The target was a helix-turn-helix domain-containing protein from Orbaceae.

Target sequence: MINDESNISRLITMSELQEMTQLCRNTLMSLADKGEFHVYKLGKRRIAFKLEEIEDWLTRCKVKLS

Starting antibody Fv, numbered sequentially along each chain: VH: QVQLQESGPGLVKPSETLSLTCTVSGGSDDRSYYSYGWIRQPPGKGLEWIGSILPGVGINYNPSLKSRVTISVDTSKNQFSLKMNSMTAADTAVYYCARAEYTFDSSGGYSLTVRIDYWGQGTLVTVSS VL: QSALTQPPSVSGAPGQRVAISCTGSSATIGDGSKVHWYQQLPRTAPKLLIYGNNKRPSGVPDRFSGSQSGTSASLVITGLQPEDEADYFCQSFDYEKNRQVFGTGTKVTVL

Backbone model:
């Protein structure tokens, strides 16, 4: 049986993105304004980010220790 | 195995600057993302997060320490460092460096988790005249 | 002040069950929060024990389990063993203050 959920976007919250990146909300919104990734609105007050876009952005940063 | 090793002086005079370096060695998963941070533990007490760096992306500091802390990275040496100005006796603690790994867990829903997966052995820093 | 409160100590005989609570607020432990647990053996660095509320890293025995509900998290040790005598710390992220926070720590004593 093929699971069709592969088309569902993986979303993370602003709080998860702040923890993940160590960046504050204002900085993350500025990066999105510059087009590094997009902000997605979920109803009236909630925002989200596509994990795929965040991973692509982090890959472009290309910095690791060890 | 990943290893983290703190280096730096064990004794610092009041008002001076603490400078510590953490050297990261061993293999990492090329597909994983890591942040690097500093945590301290006064003798017989609990843990306090100082700050973390996701190299190439950003740095986050404990707001209570931010005015006197600088974290930096040197990717050519696989090192990251801590500077803490204006040391006092209250800053006497074991200082740990640490690595945090990012994990995506899709079971039951989408979830991004960042947790410390390796700690250095710790180095005691005493602030004394 | 401290964001996560734990009991200072718990104790149990070998083979018994002990539970350690970690109490936060909506800013530290709430919907979508990830709580991690670290074990610190005497005079050693902490080691990751449980992450993401309830997941065990490789090498951690299944007698350790975690859960989160409301603004609290819990670490449970079943089949308590002498080598489990250690300090245990919870950790989460404080979204209001944009900082990582540790619990106050719990010493587990094996009788």
């Amino acid at each position: 049986m093929i699971n069709d959920e592969s088309n569902i976007s993986r979303l993370i919250t602003m709080s998860e993105l702040q923890e993940m990146t160590q960046l504050c909300r204002n900085t993350l919104m500025s990066l999105a304004d510059k087009g590094e990734f997009h902000v997605y609105k979920l109803g009236k007050r909630r925002i989200a980010f596509k994990l795929e876009e965040i991973e692509d952005w982090l890959t472009r940063c290309k910095v690791k220790l060890s | 195995q990943v290893q983290l090793q703190e280096s730096g002086p064990g004794l610092v005079k009041p008002s001076e600057t603490l400078s510590l370096t953490c050297t990261v060695s061993g293999g990492s998963d090329d597909r994983s993302y890591y942040s690097y941070g500093w945590i301290r533990q006064p003798p017989g007490k609990g843990l306090e997060w100082i700050g973390s760096i996701l190299p190439g992306v950003g740095i986050n500091y404990n707001p209570s320490l931010k005015s006197r802390v600088t974290i930096s990275v040197d990717t050519s040496k696989n090192q990251f460092s801590l500077k803490m100005n204006s040391m006092t006796a209250a800053d006497t603690a074991v200082y740990y460096c640490a690595r945090a790994e990012y994990t995506f867990d899709s079971s039951g829903g989408y979830s991004l988790t960042v947790r410390i997966d390796y700690w250095g052995q710790g180095t005691l820093v005493t602030v004394s005249s | 002040q401290s964001a996560l409160t734990q009991p200072p100590s718990v104790s149990g005989a070998p083979g018994q069950r002990v539970a350690i609570s970690c109490t936060g607020s909506s800013a530290t432990i709430g919907d979508g929060s990830k709580v991690h647990w670290y074990q610190q053996l005497p005079r050693t660095a902490p080691k990751l024990l449980i992450y993401g509320n309830n997941k065990r890293p490789s090498g951690v025995p299944d007698r350790f389990s975690g859960s989160q509900s409301g603004t609290s998290a819990s670490l449970v040790i079943t089949g308590l063993q002498p080598e489990d005598e250690a300090d245990y710390f919870c950790q989460s992220f404080d979204y209001e203050k944009n900082r990582q926070v540790f619990g106050t720590g719990t010493k587990v004593t094996v009788l």

All structures, and every gain or loss in binding, were computed rather than measured.

## Design 1

Heavy-chain p.Gly26Ile (CDR-H1) was paired with p.Val57Ile (CDR-H2). Gly26 had made a backbone hydrogen bond to target Ser66, and Val57 had nestled among target Leu23, Trp57, Leu58 and Cys61. Predicted affinity fell sharply, and the starting antibody remained the running best. No reliable complex emerged. Isoleucine may have restricted the backbone at 26 or overfilled the hydrophobic site at 57.

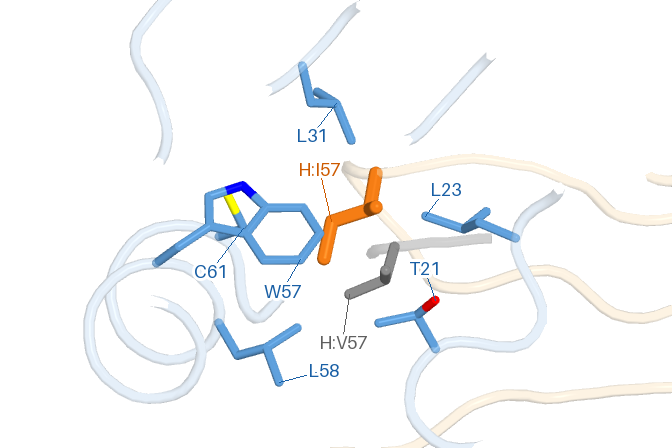
Heavy-chain p.Val57Ile beside target Leu23, Trp57, Leu58 and Cys61, with the old side chain gray, the new one orange and target residues blue. Dashes in these pictures mark polar contacts in a single prediction; the description keeps to bonds found in a majority of the models.

## Design 2

The swaps were heavy-chain p.Leu54Asn (CDR-H2) and p.Val114Ile (CDR-H3). Leu54 had rested against target Thr21, and Val114 against target Glu19. Predicted affinity rose substantially, and this design became the running best.

Asn54 kept the Thr21 contact and hydrogen-bonded to the backbone of target Met20, while Ile114 reached both Glu19 and Met20. Heavy-chain Pro55 gained a backbone hydrogen bond with target Val63, and light-chain Gln100 bonded to target Glu19, although two CDR-H1 bonds to target Lys64 disappeared. A polar anchor and fuller packing around Met20 plausibly helped, but neither swap could be credited alone.

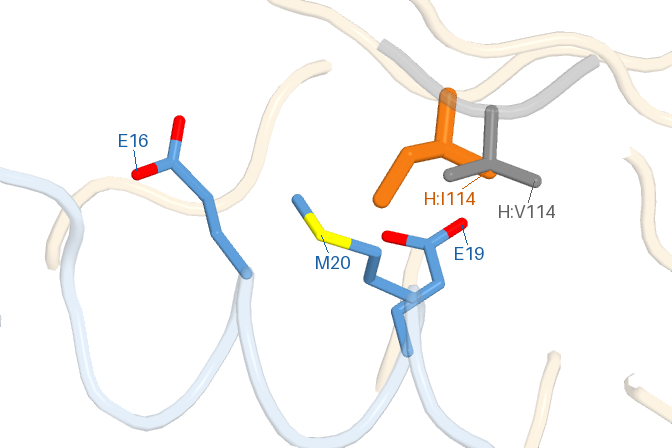
Heavy-chain p.Val114Ile with target Glu16, Glu19 and Met20.

## Design 3

Heavy-chain p.Gly56Ala (CDR-H2) accompanied p.Tyr102Glu (CDR-H3). Gly56 had only grazed target Cys61 and Val63, whereas Tyr102 had leaned on target Met20. A steep fall in predicted affinity followed, and both swaps were dropped. The binding mode was uncertain. Glutamate probably suited the nonpolar methionine poorly, and alanine may have strained a turn that needed glycine.

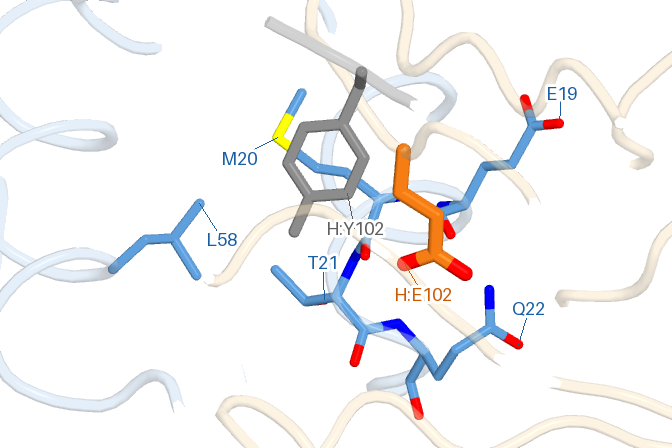
Heavy-chain p.Tyr102Glu near target Glu19, Met20 and Leu58.

## Design 4

Heavy-chain p.Asn54Trp was combined with light-chain p.Tyr95Phe (CDR-L3). Asn54 had bonded to the target Met20 backbone and touched Thr21; Tyr95 had contacted target Ser15 and made a backbone hydrogen bond to Gln18. Predicted affinity fell far below that of design 2, which stayed the running best.

The antibody shifted. Trp54 lay against target Thr21 and Leu58, and Phe95 against target Ser15, Gln18 and Glu19, but neither retained its predecessor's hydrogen bond. The bond from heavy-chain Pro55 to target Val63 also vanished, suggesting that the bulky indole had displaced CDR-H2.

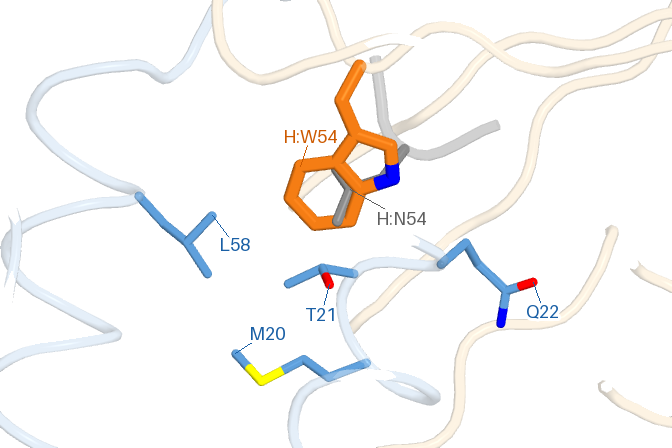
Heavy-chain p.Asn54Trp with target Met20, Thr21, Gln22 and Leu58.

## Design 5

Heavy-chain p.Tyr36Trp (CDR-H1) and p.Pro55Ile (CDR-H2) both faced the target's C-terminal tail. Tyr36 had touched target Leu65, and Pro55 had both packed against target Val63 and bonded to its backbone. The pair caused a large fall in predicted affinity and was discarded. The antibody could not be placed reliably. A larger ring may have crowded the tail, or the loop may have depended on proline's rigidity.

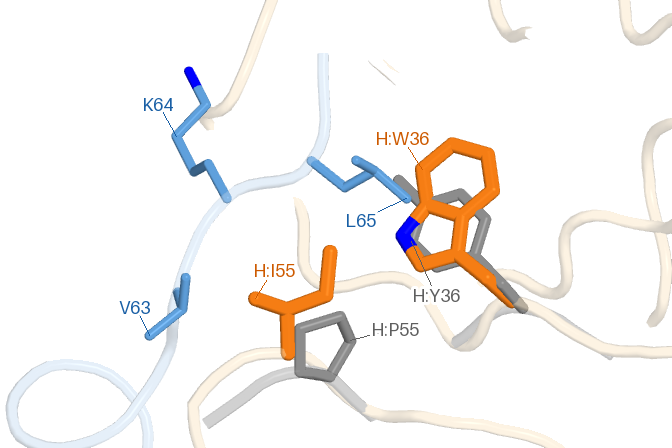
Heavy-chain p.Pro55Ile and p.Tyr36Trp with target Val63, Lys64 and Leu65.

## Design 6

This design carried heavy-chain p.Phe104Tyr (CDR-H3) and light-chain p.Tyr95Ser. Phe104 had contacted target Met20 and Leu51, while Tyr95 had met target Ser15 and Gln18. Predicted affinity rose, and both swaps entered the running best.

Tyr104 kept Leu51, extended across target Arg10, Leu11 and Ile12, and hydrogen-bonded to the Leu11 backbone. Ser95 retained only target Ser15. The added hydroxyl at 104 offered a likely explanation, since it could secure the ring to an exposed loop backbone, though the light-chain swap may also have contributed.

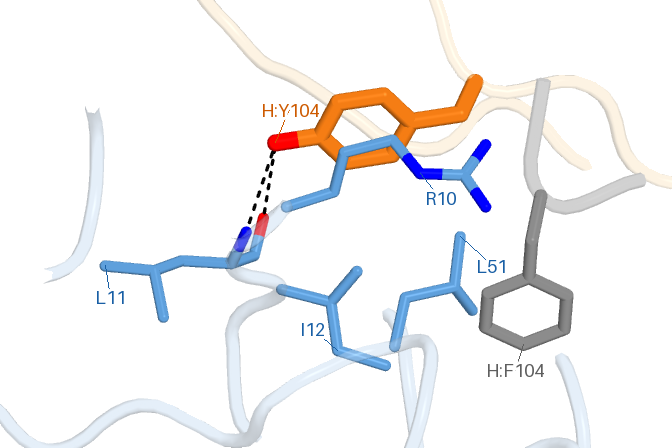
Heavy-chain p.Phe104Tyr with target Arg10, Leu11, Ile12 and Leu51.

## Design 7

Heavy-chain p.Asn54Ser and p.Tyr104Val shortened two side chains. Asn54 had been hydrogen-bonding to target Lys62 as well as the Met20 backbone, and Tyr104 had spanned target Arg10, Leu11, Ile12 and Leu51. Against design 6, predicted affinity fell heavily, so neither was kept. No dependable structure resulted. Serine was probably too short to bridge both partners, and valine lacked tyrosine's reach and hydroxyl.

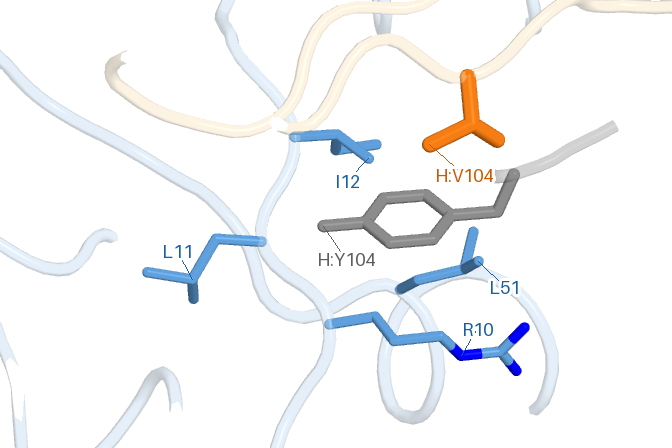
Heavy-chain p.Tyr104Val near target Arg10, Leu11, Ile12 and Leu51.

## Design 8

Within CDR-H3, heavy-chain p.Tyr104Asn was joined by p.Leu112Tyr. Tyr104 had covered the target's Arg10–Ile12 loop and Leu51. Leu112 had fitted against target Ile12, Glu16 and Met20, with a backbone hydrogen bond to Glu16. Design 6 remained the running best, as predicted affinity fell markedly. The complex was poorly defined. Asparagine could still hydrogen-bond but offered little packing surface, and tyrosine may have been too large for the leucine's niche.

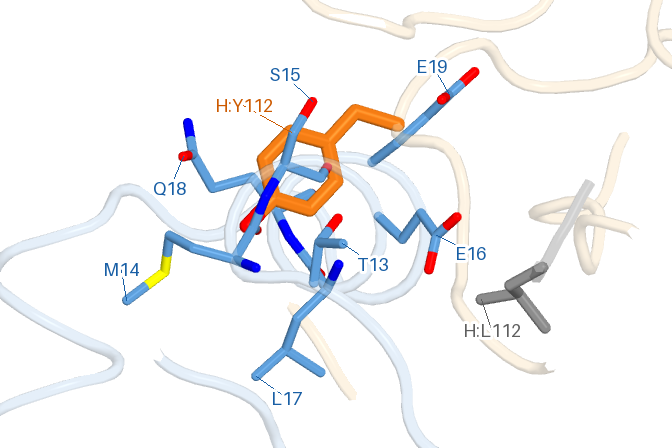
Heavy-chain p.Leu112Tyr near target Ser15, Glu16 and Glu19.

## Design 9

Heavy-chain p.Asn54Leu and p.Tyr104Phe restored two starting residues. Asn54 had bonded to target Met20 and Lys62, and Tyr104 to the target Leu11 backbone. The result was a large fall in predicted affinity, and the reversions were rejected.

In the shifted complex, Leu54 touched target Leu23, while Phe104 moved to target Glu55 and Leu58. Heavy-chain Pro55 lost its bond to target Val63. Both replacements offered similar bulk without polar groups, suggesting that hydrogen bonding at one or both positions had held the loops in register.

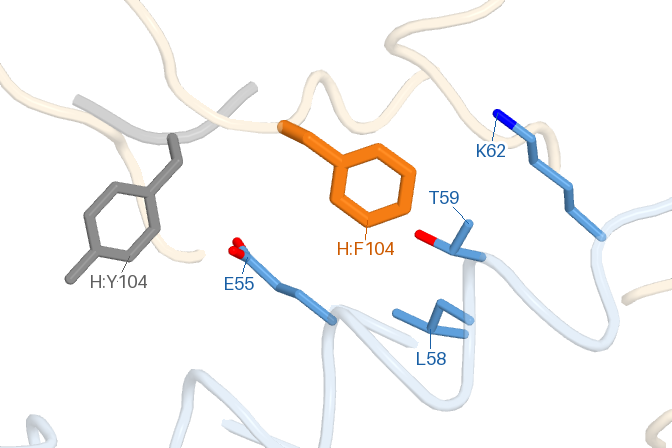
Heavy-chain p.Tyr104Phe with target Glu55, Leu58, Thr59 and Lys62.

## Design 10

Heavy-chain p.Tyr36Val and p.Tyr102Ser replaced two aromatic rings. Tyr36 had supported target Leu65; Tyr102 had contacted target Met20 and Glu55, hydrogen-bonding to the latter. Predicted affinity fell considerably, leaving the running best unchanged. The new contacts could not be assigned with confidence. Both smaller residues probably left gaps, and serine's hydroxyl was unlikely to reach Glu55.

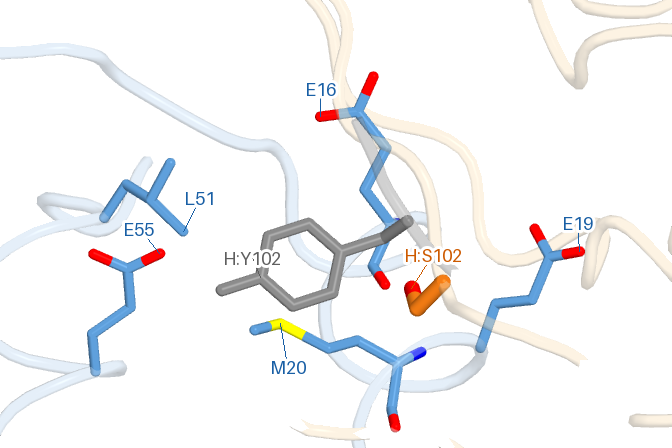
Heavy-chain p.Tyr102Ser near target Met20, Leu51 and Glu55.

## Design 11

Heavy-chain p.Asn54Trp was tested with its neighbor p.Pro55Lys. Asn54 had linked target Met20 and Lys62, while Pro55 had lain against target Val63 and Leu65 and bonded to the Val63 backbone. With these swaps predicted affinity fell steeply, and they were set aside. No clear binding arrangement was found. Tryptophan could not mimic the compact amide, and lysine brought flexibility and charge to a nonpolar contact flanked by target lysines.

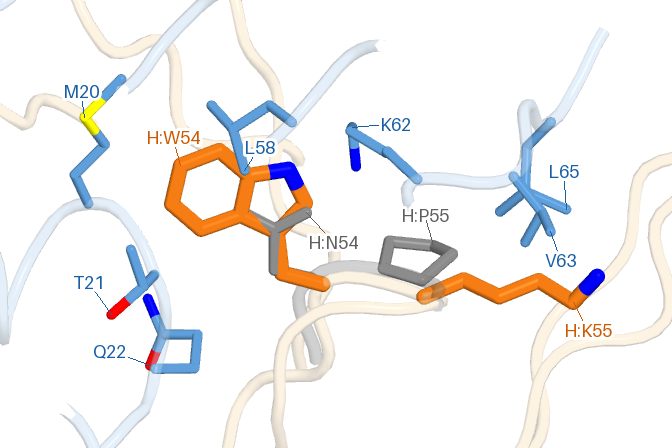
Heavy-chain p.Asn54Trp and p.Pro55Lys near target Met20, Thr21, Lys62, Val63 and Leu65.

## Design 12

Heavy-chain p.Tyr33Arg (CDR-H1) and p.Ile114Glu introduced charges. Tyr33 had rested on target Glu55 and Leu58, and Ile114 on target Glu19 and Met20. The fall in predicted affinity was large, and design 6 was retained. The model gave no trustworthy complex. Glu114 may have been repelled by target Glu19, while arginine, although complementary to Glu55, may have covered Leu58 less well than a ring.

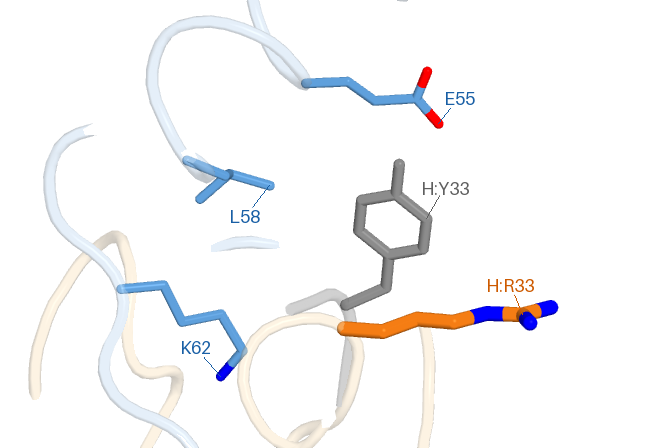
Heavy-chain p.Tyr33Arg near target Glu55, Leu58 and Lys62.

## Design 13

Heavy-chain p.Asp30Glu (CDR-H1) was paired with light-chain p.Arg99Ala (CDR-L3). Asp30 had made a backbone hydrogen bond to target Lys64, whereas Arg99 had no consistent target contact. A clear rise in predicted affinity made this design the running best.

Glu30 only brushed Lys64, and Ala99 had no stable partner on the target. These contacts did not explain the gain; an indirect effect on loop shape or overall charge was possible.

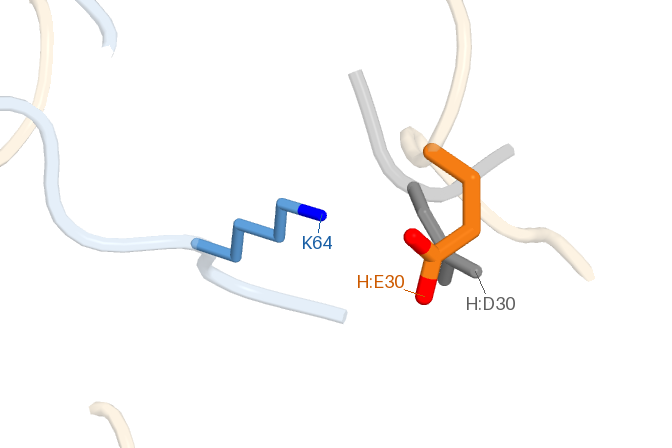
Heavy-chain p.Asp30Glu with target Lys64.

## Design 14

The swaps were heavy-chain p.Tyr104Arg and light-chain p.Phe93Met (CDR-L3). Tyr104 had engaged target Arg10, Leu11, Ile12 and Leu51, and Phe93 had covered target Ser15, Gln18 and Glu19. Relative to design 13, predicted affinity fell sharply, and neither swap was carried forward.

Arg104 left the tyrosine's site to form a salt bridge with target Glu55, while Met93 lost target Ser15. Heavy-chain Asn54 also lost its bond to target Lys62. The new ion pair apparently could not offset the lost packing and hydrogen bonds.

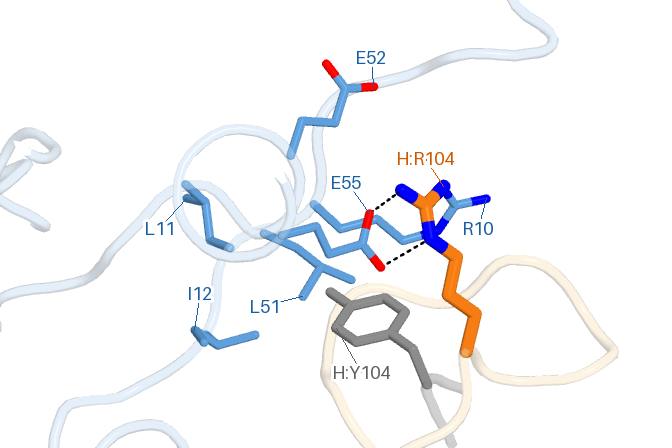
Heavy-chain p.Tyr104Arg with target Arg10, Leu11, Ile12, Leu51 and Glu55.

## Design 15

Heavy-chain p.Asn54His accompanied p.Tyr102Leu. Asn54 had hydrogen-bonded to target Met20 and Lys62; Tyr102 had touched target Met20 and bonded to Glu55. Predicted affinity fell a long way, so the running best stood.

The antibody settled in a shifted position, with His54 against target Leu23 and Leu102 against target Met20 and Leu58. The hydrogen bonds at both positions were gone, as was that from heavy-chain Tyr33 to target Thr59. Histidine, though polar, probably had the wrong geometry, and leucine had no hydroxyl to offer Glu55.

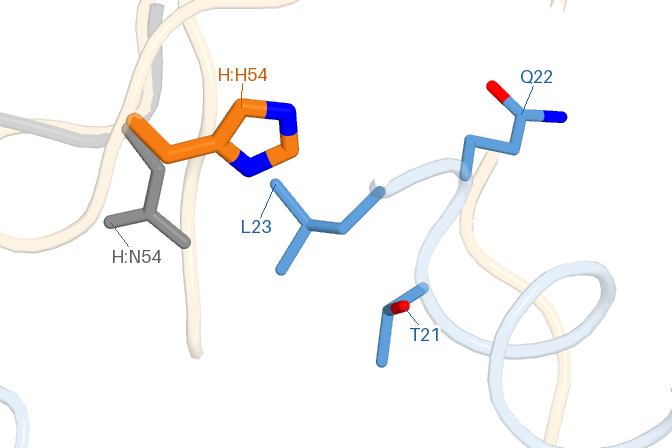
Heavy-chain p.Asn54His with target Thr21, Gln22 and Leu23.

## Design 16

Heavy-chain p.Ser35Thr (CDR-H1) was combined with light-chain p.Asn98Asp (CDR-L3). Ser35 had made marginal contact with target Gln22, and Asn98 had hydrogen-bonded to target Gln18. These conservative swaps produced a large fall in predicted affinity and were not adopted.

The antibody bound in a different modelled orientation, with Asp98 salt-bridged to target Arg46 and Thr35 making no lasting contact. Exchanging the amide for a carboxylate may have disfavored the original site near target Glu19, although an effect of threonine could not be excluded.

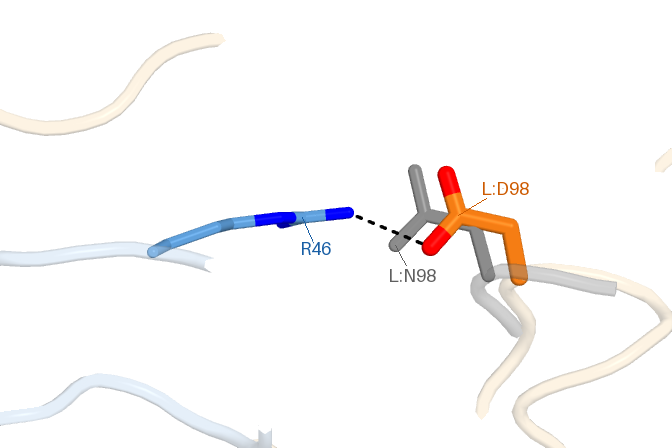
Light-chain p.Asn98Asp with target Arg46.

## Design 17

Heavy-chain p.Ser35Gly and p.Tyr36Lys altered adjacent CDR-H1 residues. Ser35 had skimmed target Gln22, and Tyr36 had packed against target Leu65. Predicted affinity fell substantially, and both were rejected. The antibody's placement was unresolved. Glycine may have loosened the loop, and lysine was probably a poor partner for the nonpolar leucine.

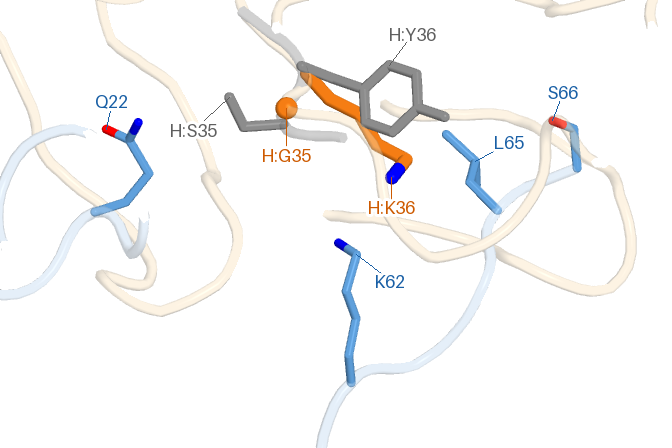
Heavy-chain p.Tyr36Lys and p.Ser35Gly near target Gln22, Lys62 and Leu65.

## The resulting antibody

Design 13 was the best overall, with a confidently modelled interface and predicted affinity far above the start. It carried heavy-chain p.Asp30Glu, p.Leu54Asn, p.Phe104Tyr and p.Val114Ile, plus light-chain p.Tyr95Ser and p.Arg99Ala.

Its sequence was: VH: QVQLQESGPGLVKPSETLSLTCTVSGGSDERSYYSYGWIRQPPGKGLEWIGSINPGVGINYNPSLKSRVTISVDTSKNQFSLKMNSMTAADTAVYYCARAEYTYDSSGGYSLTIRIDYWGQGTLVTVSS VL: QSALTQPPSVSGAPGQRVAISCTGSSATIGDGSKVHWYQQLPRTAPKLLIYGNNKRPSGVPDRFSGSQSGTSASLVITGLQPEDEADYFCQSFDSEKNAQVFGTGTKVTVL

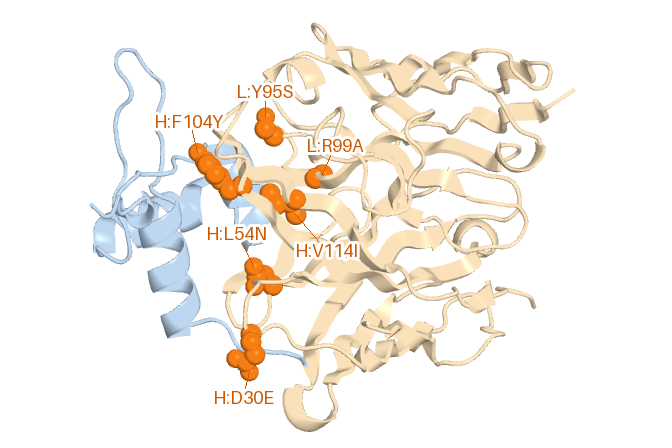
The whole final complex, with the target pale blue, the antibody pale orange and side chains differing from the start as orange spheres.

## What the predictions favored

Because swaps came in pairs, each positional preference remained an inference. The predictions favored side chains that combined close packing with well-placed hydrogen bonds. On the heavy chain, these were a compact amide at 54 for target Met20 and Lys62, and tyrosines at 104 for the target Leu11 backbone, 102 for target Glu55 and 33 for target Thr59.

Nonpolar heavy-chain residues supplied the surrounding fit: Leu112 and Ile114 around target Met20, Val57 against target Trp57 and Leu58, Pro55 against target Val63, and the Tyr36 ring against target Leu65. On the light chain, Phe93 and the neutral amides Asn98 and Gln100 served target Gln18 and Glu19.

The predictions argued against larger or nonpolar replacements for heavy-chain Asn54, shrinking the interface tyrosines, and placing charges at packing positions. They also disfavored salt bridges gained at the expense of established contacts.